Engineer: The target is a bacterial PIN domain-containing protein: MAFYLLDTGILIHIVRASALAVEIENKYSLSKPPNISLTSIISKAEILSFSVQRNWGDKNNEKLKDILRHIPIVDINYDKIIQKYAEIAAYSIGKHPTIKLPPGESASNLKDNDIWIASTASVLNAKLLTLDKDFLSLDKVFVDVVYIPQIPNK

The starting design is a 64-residue minibinder: MERIERLMREVIREYLRHGNLNPALLAALMQAILEERPSQEEVRRIAEEFSRMLEEAIRERERR

Modelled complex:
Amino acid sequence: MAFYLLDTGILIHIVRASALAVEIENKYSLSKPPNISLTSIISKAEILSFSVQRNWGDKNNEKLKDILRHIPIVDINYDKIIQKYAEIAAYSIGKHPTIKLPPGESASNLKDNDIWIASTASVLNAKLLTLDKDFLSLDKVFVDVVYIPQIPNK
Amino acid sequence: MERIERLMREVIREYLRHGNLNPALLAALMQAILEERPSQEEVRRIAEEFSRMLEEAIRERERR
Repeated sequence: MAFYLLDTGILIHIVRASALAVEIENKYSLSKPPNISLTSIISKAEILSFSVQRNWGDKNNEKLKDILRHIPIVDINYDKIIQKYAEIAAYSIGKHPTIKLPPGESASNLKDNDIWIASTASVLNAKLLTLDKDFLSLDKVFVDVVYIPQIPNK
Repeated sequence: MERIERLMREVIREYLRHGNLNPALLAALMQAILEERPSQEEVRRIAEEFSRMLEEAIRERERR
């Protein structure tokens, strides 16, 4: 059994039924046992904000509701996630006392919300499925990152 | 397998109470699976049962 934590960008593609979403499901079998897909309460907030910004109609909002029936939400109010947030935040700006950024890197571009998402994946030993290359600075250090490049081939 | 089943029920019970998954209980569930070293087929059945329990719990929350 493997947990996948899907970030906001992945969820948006699934709602839109994009070609990339189909490709991701074919490659990772996110909807099929023994894999269990989860998302963070942070990503729920972000996709709801995205819905407001894009003025989503009933069709997209119903699709979101359907998707969240199969991708349950994980809370962040847990001391181990909060402690992990502090570690990853310090690491991301080169100020972790013992875990250093790779040579040639002085900081990452991770936002506060991204650090919450990564901290959740880290505590769960979940695979973080993301389109955002900024998470790669955490790969094999704090979290197993499954990075999906947005391939421009048309 | 009894410990894994008990932890799955605890995850669902807390979800029904709070509306979100408790990450401590999820982590405990995964640790229990790793320690019991079930076969690939057993892991598949555990994952299927857990997915079914989650879907039903989500629907039950929506009715409230």

Where do they meet?

Analyst: The binder's loop around Leu21 runs alongside target Pro72 to Asp75. Its second helix covers target Phe3, Tyr78 and Leu124, and its third reaches from target Met1 past Ile36 to Arg69. All structures and binding changes here come from computation, not measurement.

Engineer: Binder Leu26 contacts target Phe3, Val74 and Leu124, while Ser51 grazes Ile36. Do Leu26Phe and Ser51Leu together reduce affinity?

Analyst: Yes, predicted affinity falls sharply, and no reliable docked structure emerges. A ring may crowd the space Leu26 fills, but either replacement could be responsible.

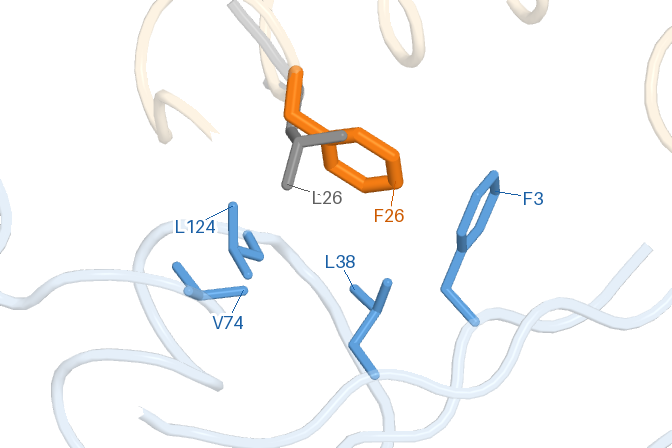
Leu26Phe near target Phe3, Val74 and Leu124, with the old side chain gray, the new one orange and target residues blue. The close-ups each come from a single predicted structure, whose polar contacts are dashed; the description keeps to bonds found in a majority of the models.

Engineer: Binder Val43 rests against target Met1. With Val43Ala, would the complex be more or less stable?

Analyst: About equally stable, by prediction. Alanine only brushes target Met1 and Pro34, so valine's extra carbons seem to contribute little. The working design remains the starting sequence.

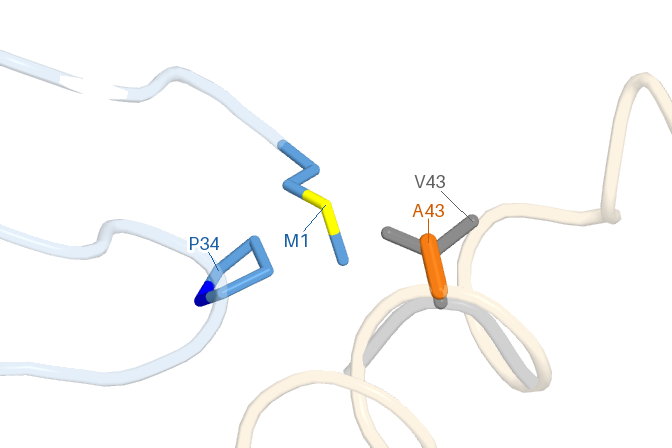
Val43Ala beside target Met1 and Pro34.

Engineer: Binder Ala47 touches target Met1 and Pro34, Leu54 touches Pro72, and Glu62 forms a salt bridge with Arg69. What do Ala47Val, Leu54Ile and Glu62Ala do?

Analyst: They impair predicted binding. Val47 adds target Ile36 and Ile54 keeps Pro72, but the salt bridge goes, and binder Pro23 and Leu26 lose target Val74. The missing charge pair is a plausible cause, though not an isolated one.

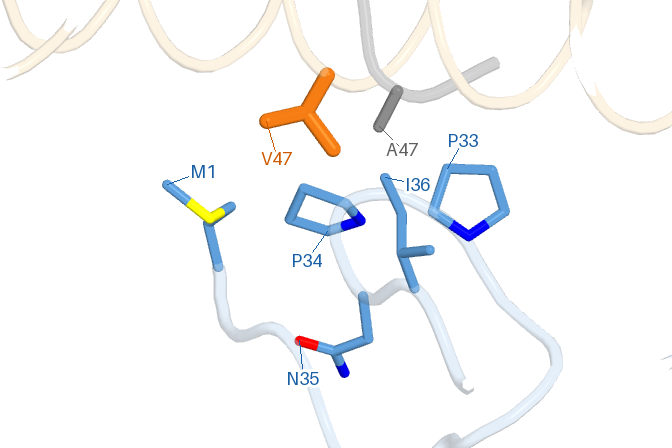
Ala47Val among target Met1, Pro34 and Ile36.

Engineer: Binder Glu55 contacts target His70, and Ile58 contacts Arg69 and Pro72. Do Glu55Asp and Ile58Leu favour or disfavour binding?

Analyst: The pair is predicted to do neither. The shorter Asp55 has no lasting target contact, while Leu58 keeps isoleucine's partners and adds His70, perhaps compensating. Neither is kept.

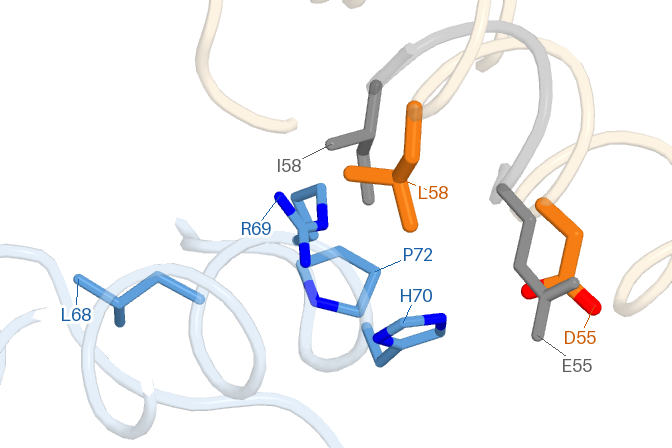
Ile58Leu and Glu55Asp near target Arg69, His70 and Pro72.

Engineer: Binder Ala47 sits against target Met1 and Pro34, and Phe50 against Ile36. Would Ala47Gly with Phe50Leu compromise the hold?

Analyst: Unlikely; the predicted hold tightens, and both enter the working design. Gly47 makes only faint contacts, Leu50 reaches target Phe3 as well as Ile36, and binder Ser51 meets target Pro33. Less bulk may let the helix settle better, but the credit cannot be divided.

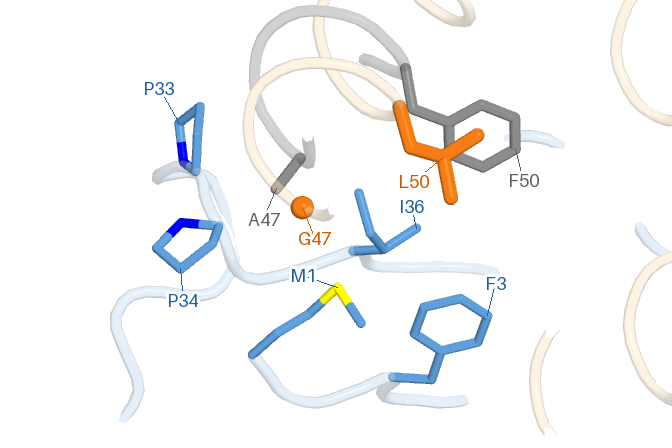
Ala47Gly and Phe50Leu near target Met1, Phe3, Pro34 and Ile36.

Engineer: Binder Pro23, early in the second helix, touches target Val74, Asp75, Tyr78 and Ile81. Does Pro23Ala reduce affinity?

Analyst: No, it raises predicted affinity and is carried forward. Alanine keeps only target Asp75 and Tyr78, but its backbone now hydrogen-bonds to Asp75. Proline has no amide hydrogen to donate, so that bond probably outweighs the lost packing.

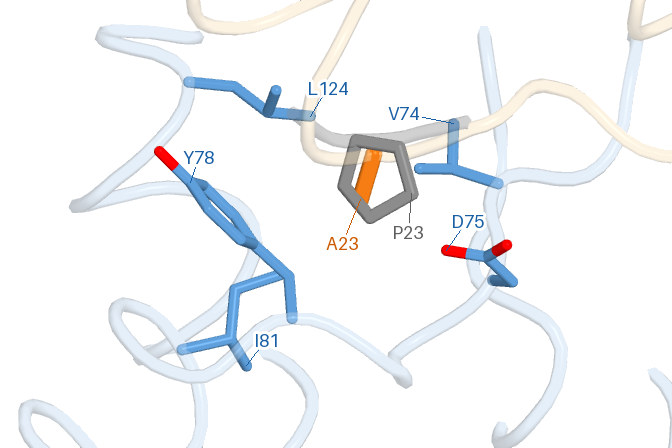
Pro23Ala beside target Val74, Asp75, Tyr78 and Ile81.

Engineer: Binder Ala24 touches target Tyr78, and Ser51 touches Pro33. Would Ala24Phe and Ser51Phe make the complex more or less stable?

Analyst: Computed stability is about the same, so neither is adopted. Phe24 still meets target Tyr78, and Phe51 spreads over Ser31, Lys32, Pro33 and Ile36. The contacts do not explain why wider coverage brings no gain.

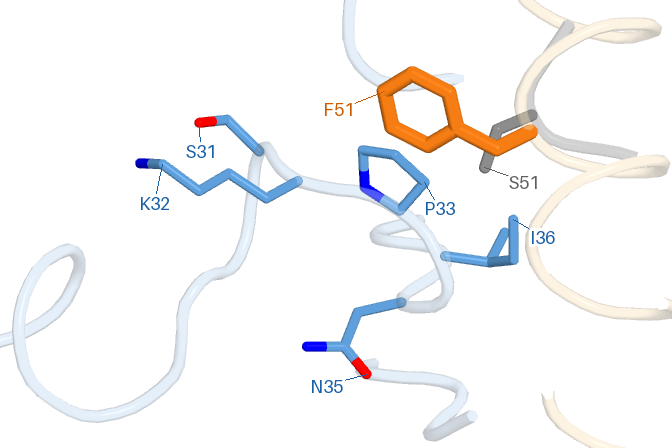
Ser51Phe against target Ser31, Lys32, Pro33 and Ile36.

Engineer: Binder Leu21 lies against target Pro72 and Val74, with backbone hydrogen bonds to the backbones of Ile73 and Asp75. Explain what Leu21Ala does.

Analyst: It impairs modelled binding. Both hydrogen bonds and the Val74 contact survive, but the residue no longer reaches target Pro72. Although binder Tyr15 picks up that proline, leucine's hydrophobic bulk appears to matter beyond the backbone pairing.

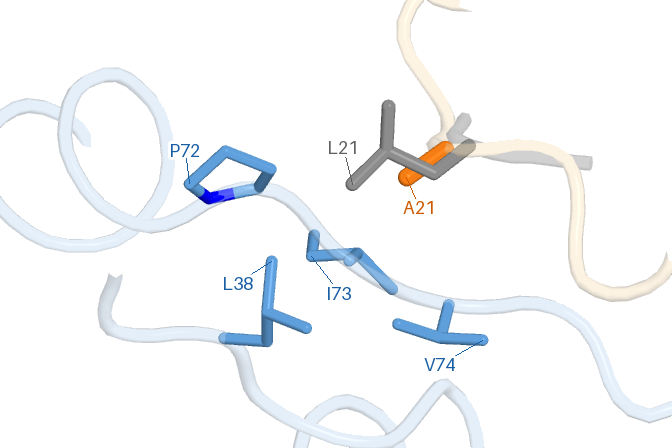
Leu21Ala near target Pro72, Ile73 and Val74.

Engineer: Binder Ile46 just skims target Met1. Does Ile46Val favour or disfavour binding?

Analyst: Neither, according to the prediction. Valine skims the same methionine, so the missing carbon probably did little at the interface. Ile46 stays.

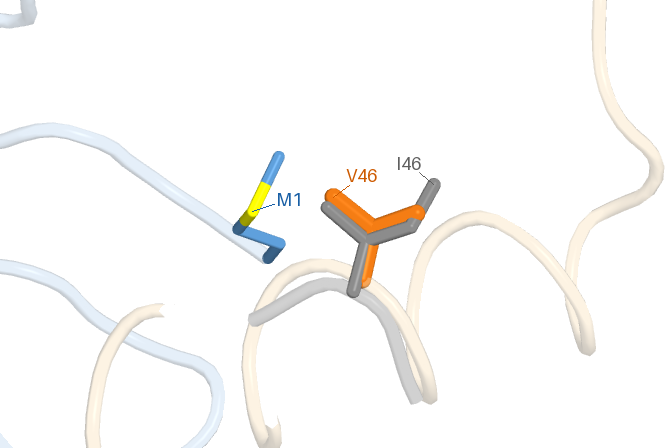
Ile46Val near target Met1.

Engineer: Binder Leu21 grips the target stretch from Pro72 to Asp75, Leu50 touches Phe3 and Ile36, and Leu54 touches Pro72. Would Leu21Val, Leu50Asn and Leu54Ala compromise the hold?

Analyst: Yes, severely in the prediction, which yields no dependable placement. Two hydrophobic side chains shrink and another turns polar, likely weakening several anchors at once. Their separate costs are unknown.

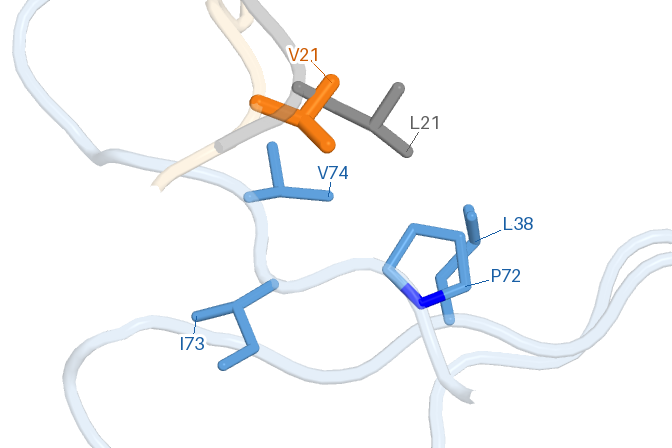
Leu21Val near target Leu38, Pro72, Ile73 and Val74.

Engineer: Binder Arg44 leans on target Pro34. Does Arg44Lys reduce affinity?

Analyst: No, predicted affinity stays about as it is. Lysine keeps the contact, suggesting that arginine's guanidinium group has no special role. The working design is unchanged.

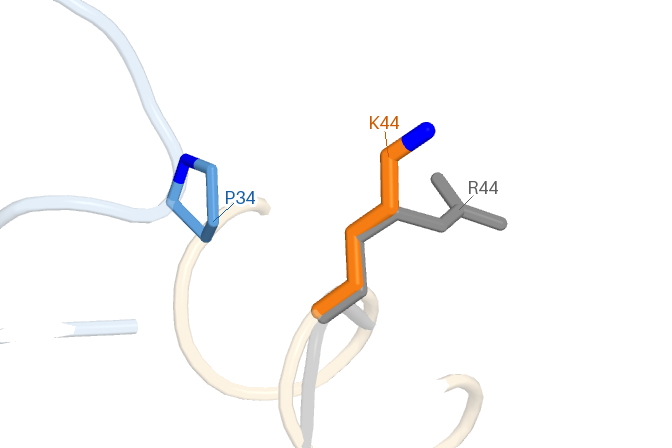
Arg44Lys beside target Pro34.

Engineer: Binder Met30 contacts target Phe3, and Leu50 contacts Phe3 and Ile36. With Met30Tyr and Leu50Phe, is the complex more or less stable?

Analyst: Much less stable, as modelled. Tyr30 touches target Phe3 and Asn125, but Phe50 keeps only Ile36. Further away, binder Ala23 loses target Asp75, hydrogen bond included, and Ala24 loses Tyr78. Two added rings around Phe3 may shift the whole binder.

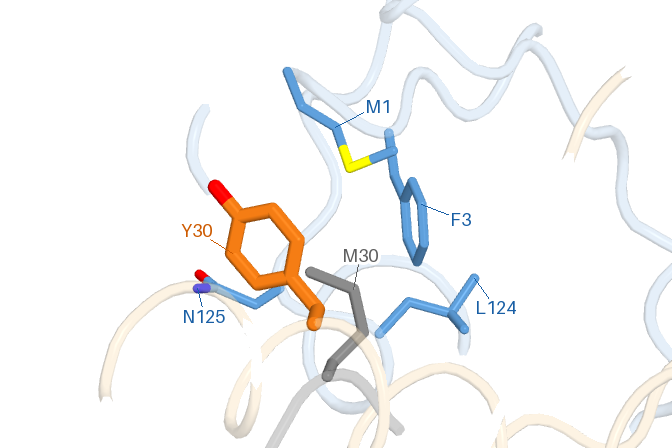
Met30Tyr near target Phe3, Leu124 and Asn125.

Engineer: What does Leu50Lys do by itself, replacing the binder leucine that meets target Phe3 and Ile36?

Analyst: It greatly impairs predicted binding, leaving no trustworthy arrangement of the two proteins. Burying a charge against two hydrophobic residues is probably too costly, which also fits the poor showing of the mutant containing Asn50.

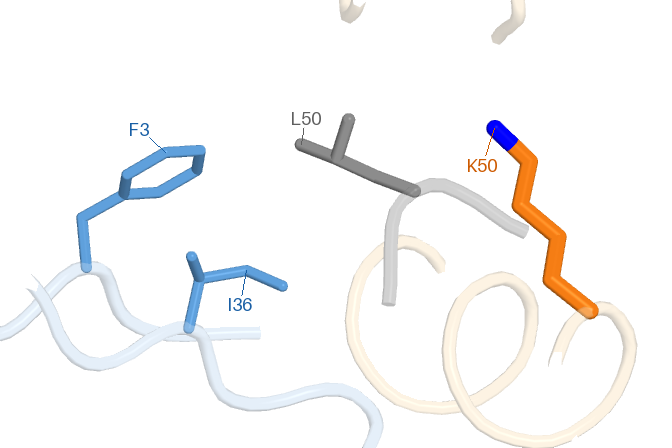
Leu50Lys, overlaid on the earlier design's pose, beside target Phe3 and Ile36.

Engineer: Binder Ala23 hydrogen-bonds to target Asp75, and both it and Ala27 touch Tyr78. Do Ala23Met and Ala27Phe favour or disfavour binding?

Analyst: They strongly disfavour it in the prediction. Met23 reaches target Val74, Tyr78, Ile81 and Leu124, and Phe27 reaches Tyr78, Lys80 and Val123. Yet the backbone hydrogen bonds from binder positions 21 and 23 to Asp75 both disappear. The added bulk may prop the binder away from that aspartate.

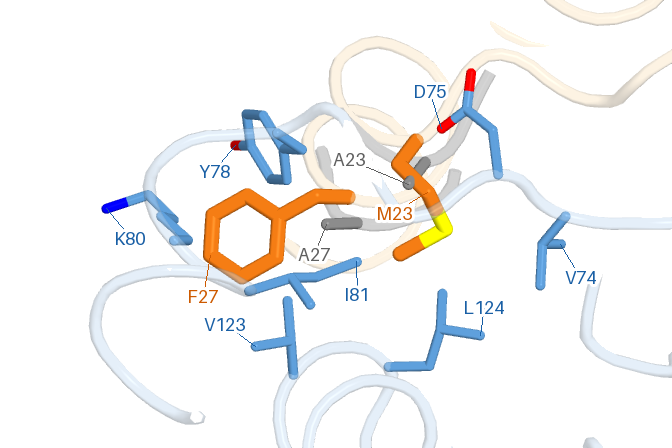
Ala23Met and Ala27Phe near target Asp75, Tyr78, Lys80 and Ile81.

Engineer: Would Arg44Asn, at the binder position resting on target Pro34, compromise the hold?

Analyst: Unlikely; the expected hold is about the same. Asparagine keeps target Pro34 and hydrogen-bonds to the backbone of Met1, a bond that may do little better than water. Arg44 remains.

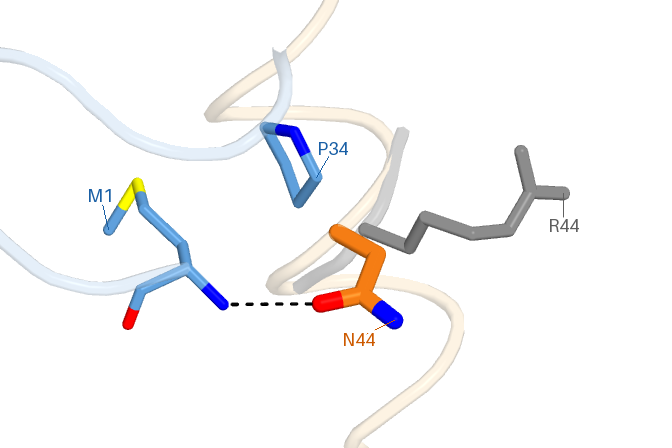
Arg44Asn near target Met1 and Pro34.

Engineer: Binder Asn20 touches target Ile73, Ala27 touches Tyr78, and Ile46 grazes Met1. Do Asn20Leu, Ala27Met and Ile46Tyr reduce affinity?

Analyst: Yes, the predicted drop is large. Leu20 adds target Ile41 and Asp75, Met27 trades Tyr78 for Lys80, and Tyr46 still only grazes Met1. Binder Ala23 loses its hydrogen bond to target Asp75, and Leu54 loses Pro72. Bulk at position 27 is again a suspect, though never tried alone.

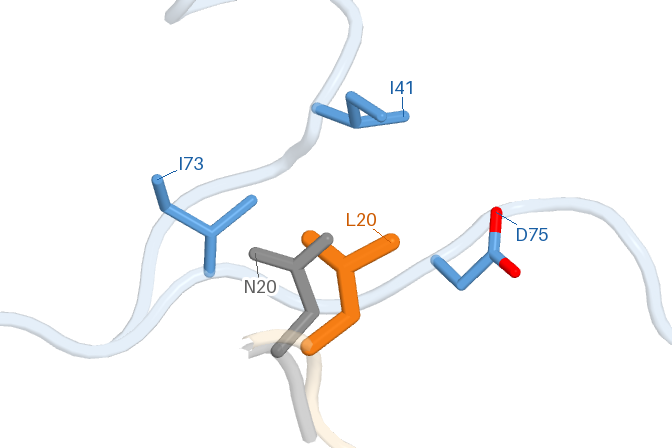
Asn20Leu beside target Ile41, Ile73 and Asp75.

Engineer: Binder Asn20 meets target Ile73, Val43 meets Met1, and Glu55 has no consistent partner in the working design. Would Asn20Ile, Val43Thr and Glu55Arg make the complex more or less stable?

Analyst: More stable, by prediction, and all three are kept. Ile20 contacts target Ile41, Ile73, Val74 and Asp75, Thr43 keeps Met1, and Arg55 brushes Pro33. Binder Ser51 also gains a hydrogen bond to the backbone of target Asn35. Hydrophobic packing at position 20 may help, but it is not isolated, and similar contacts did not rescue the mutant containing Leu20.

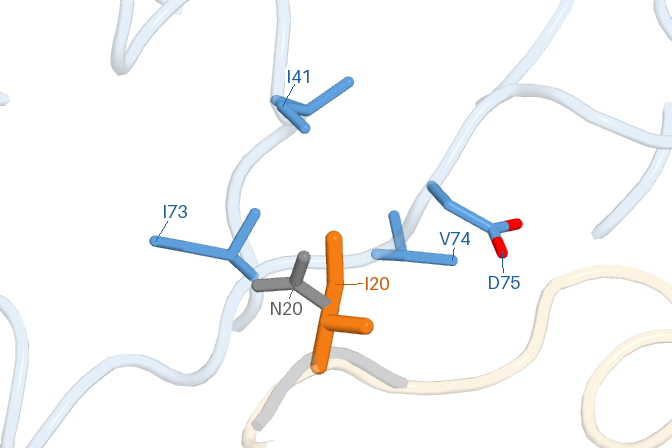
Asn20Ile against target Ile41, Ile73, Val74 and Asp75.

Engineer: Which design comes out best overall?

Analyst: The one carrying Asn20Ile, Pro23Ala, Val43Thr, Ala47Gly, Phe50Leu and Glu55Arg. It has a confidently modelled interface and is predicted to bind far better than the start.

Its sequence is: MERIERLMREVIREYLRHGILNAALLAALMQAILEERPSQEETRRIGEELSRMLREAIRERERR

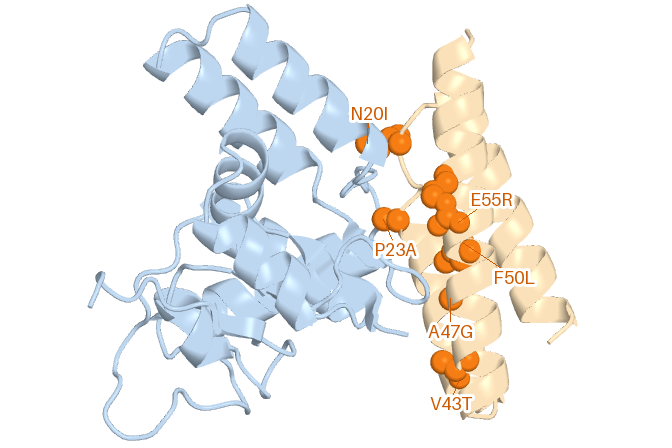
The whole final complex, with the target pale blue, the binder pale orange and side chains that differ from the start as orange spheres.

Engineer: What does this target want from a binder?

Analyst: The predictions favour a close fit around target Ile73 to Asp75. Binder position 21 pairs with that backbone and does better as leucine than alanine, while position 23 suits a small residue able to donate a backbone hydrogen bond to Asp75. The best design also has isoleucine at 20 and keeps alanine at 27, facing target Tyr78.

Around target Phe3, Ile36 and Leu124, they favour nonaromatic hydrophobic side chains: binder Leu26, Met30, Leu50 and Leu54, with a tiny residue at 47 nearby. The salt bridge from binder Glu62 to target Arg69 looks worth keeping, while positions 43 and 44 tolerate some variety.

Above all, avoid a charge at binder position 50 and a truncated side chain at 21. Be wary too of added bulk at 23, 26, 27 and 30, though that evidence comes from combined replacements. Extra packing does not appear to repay the loss of the hydrogen bonds to target Asp75.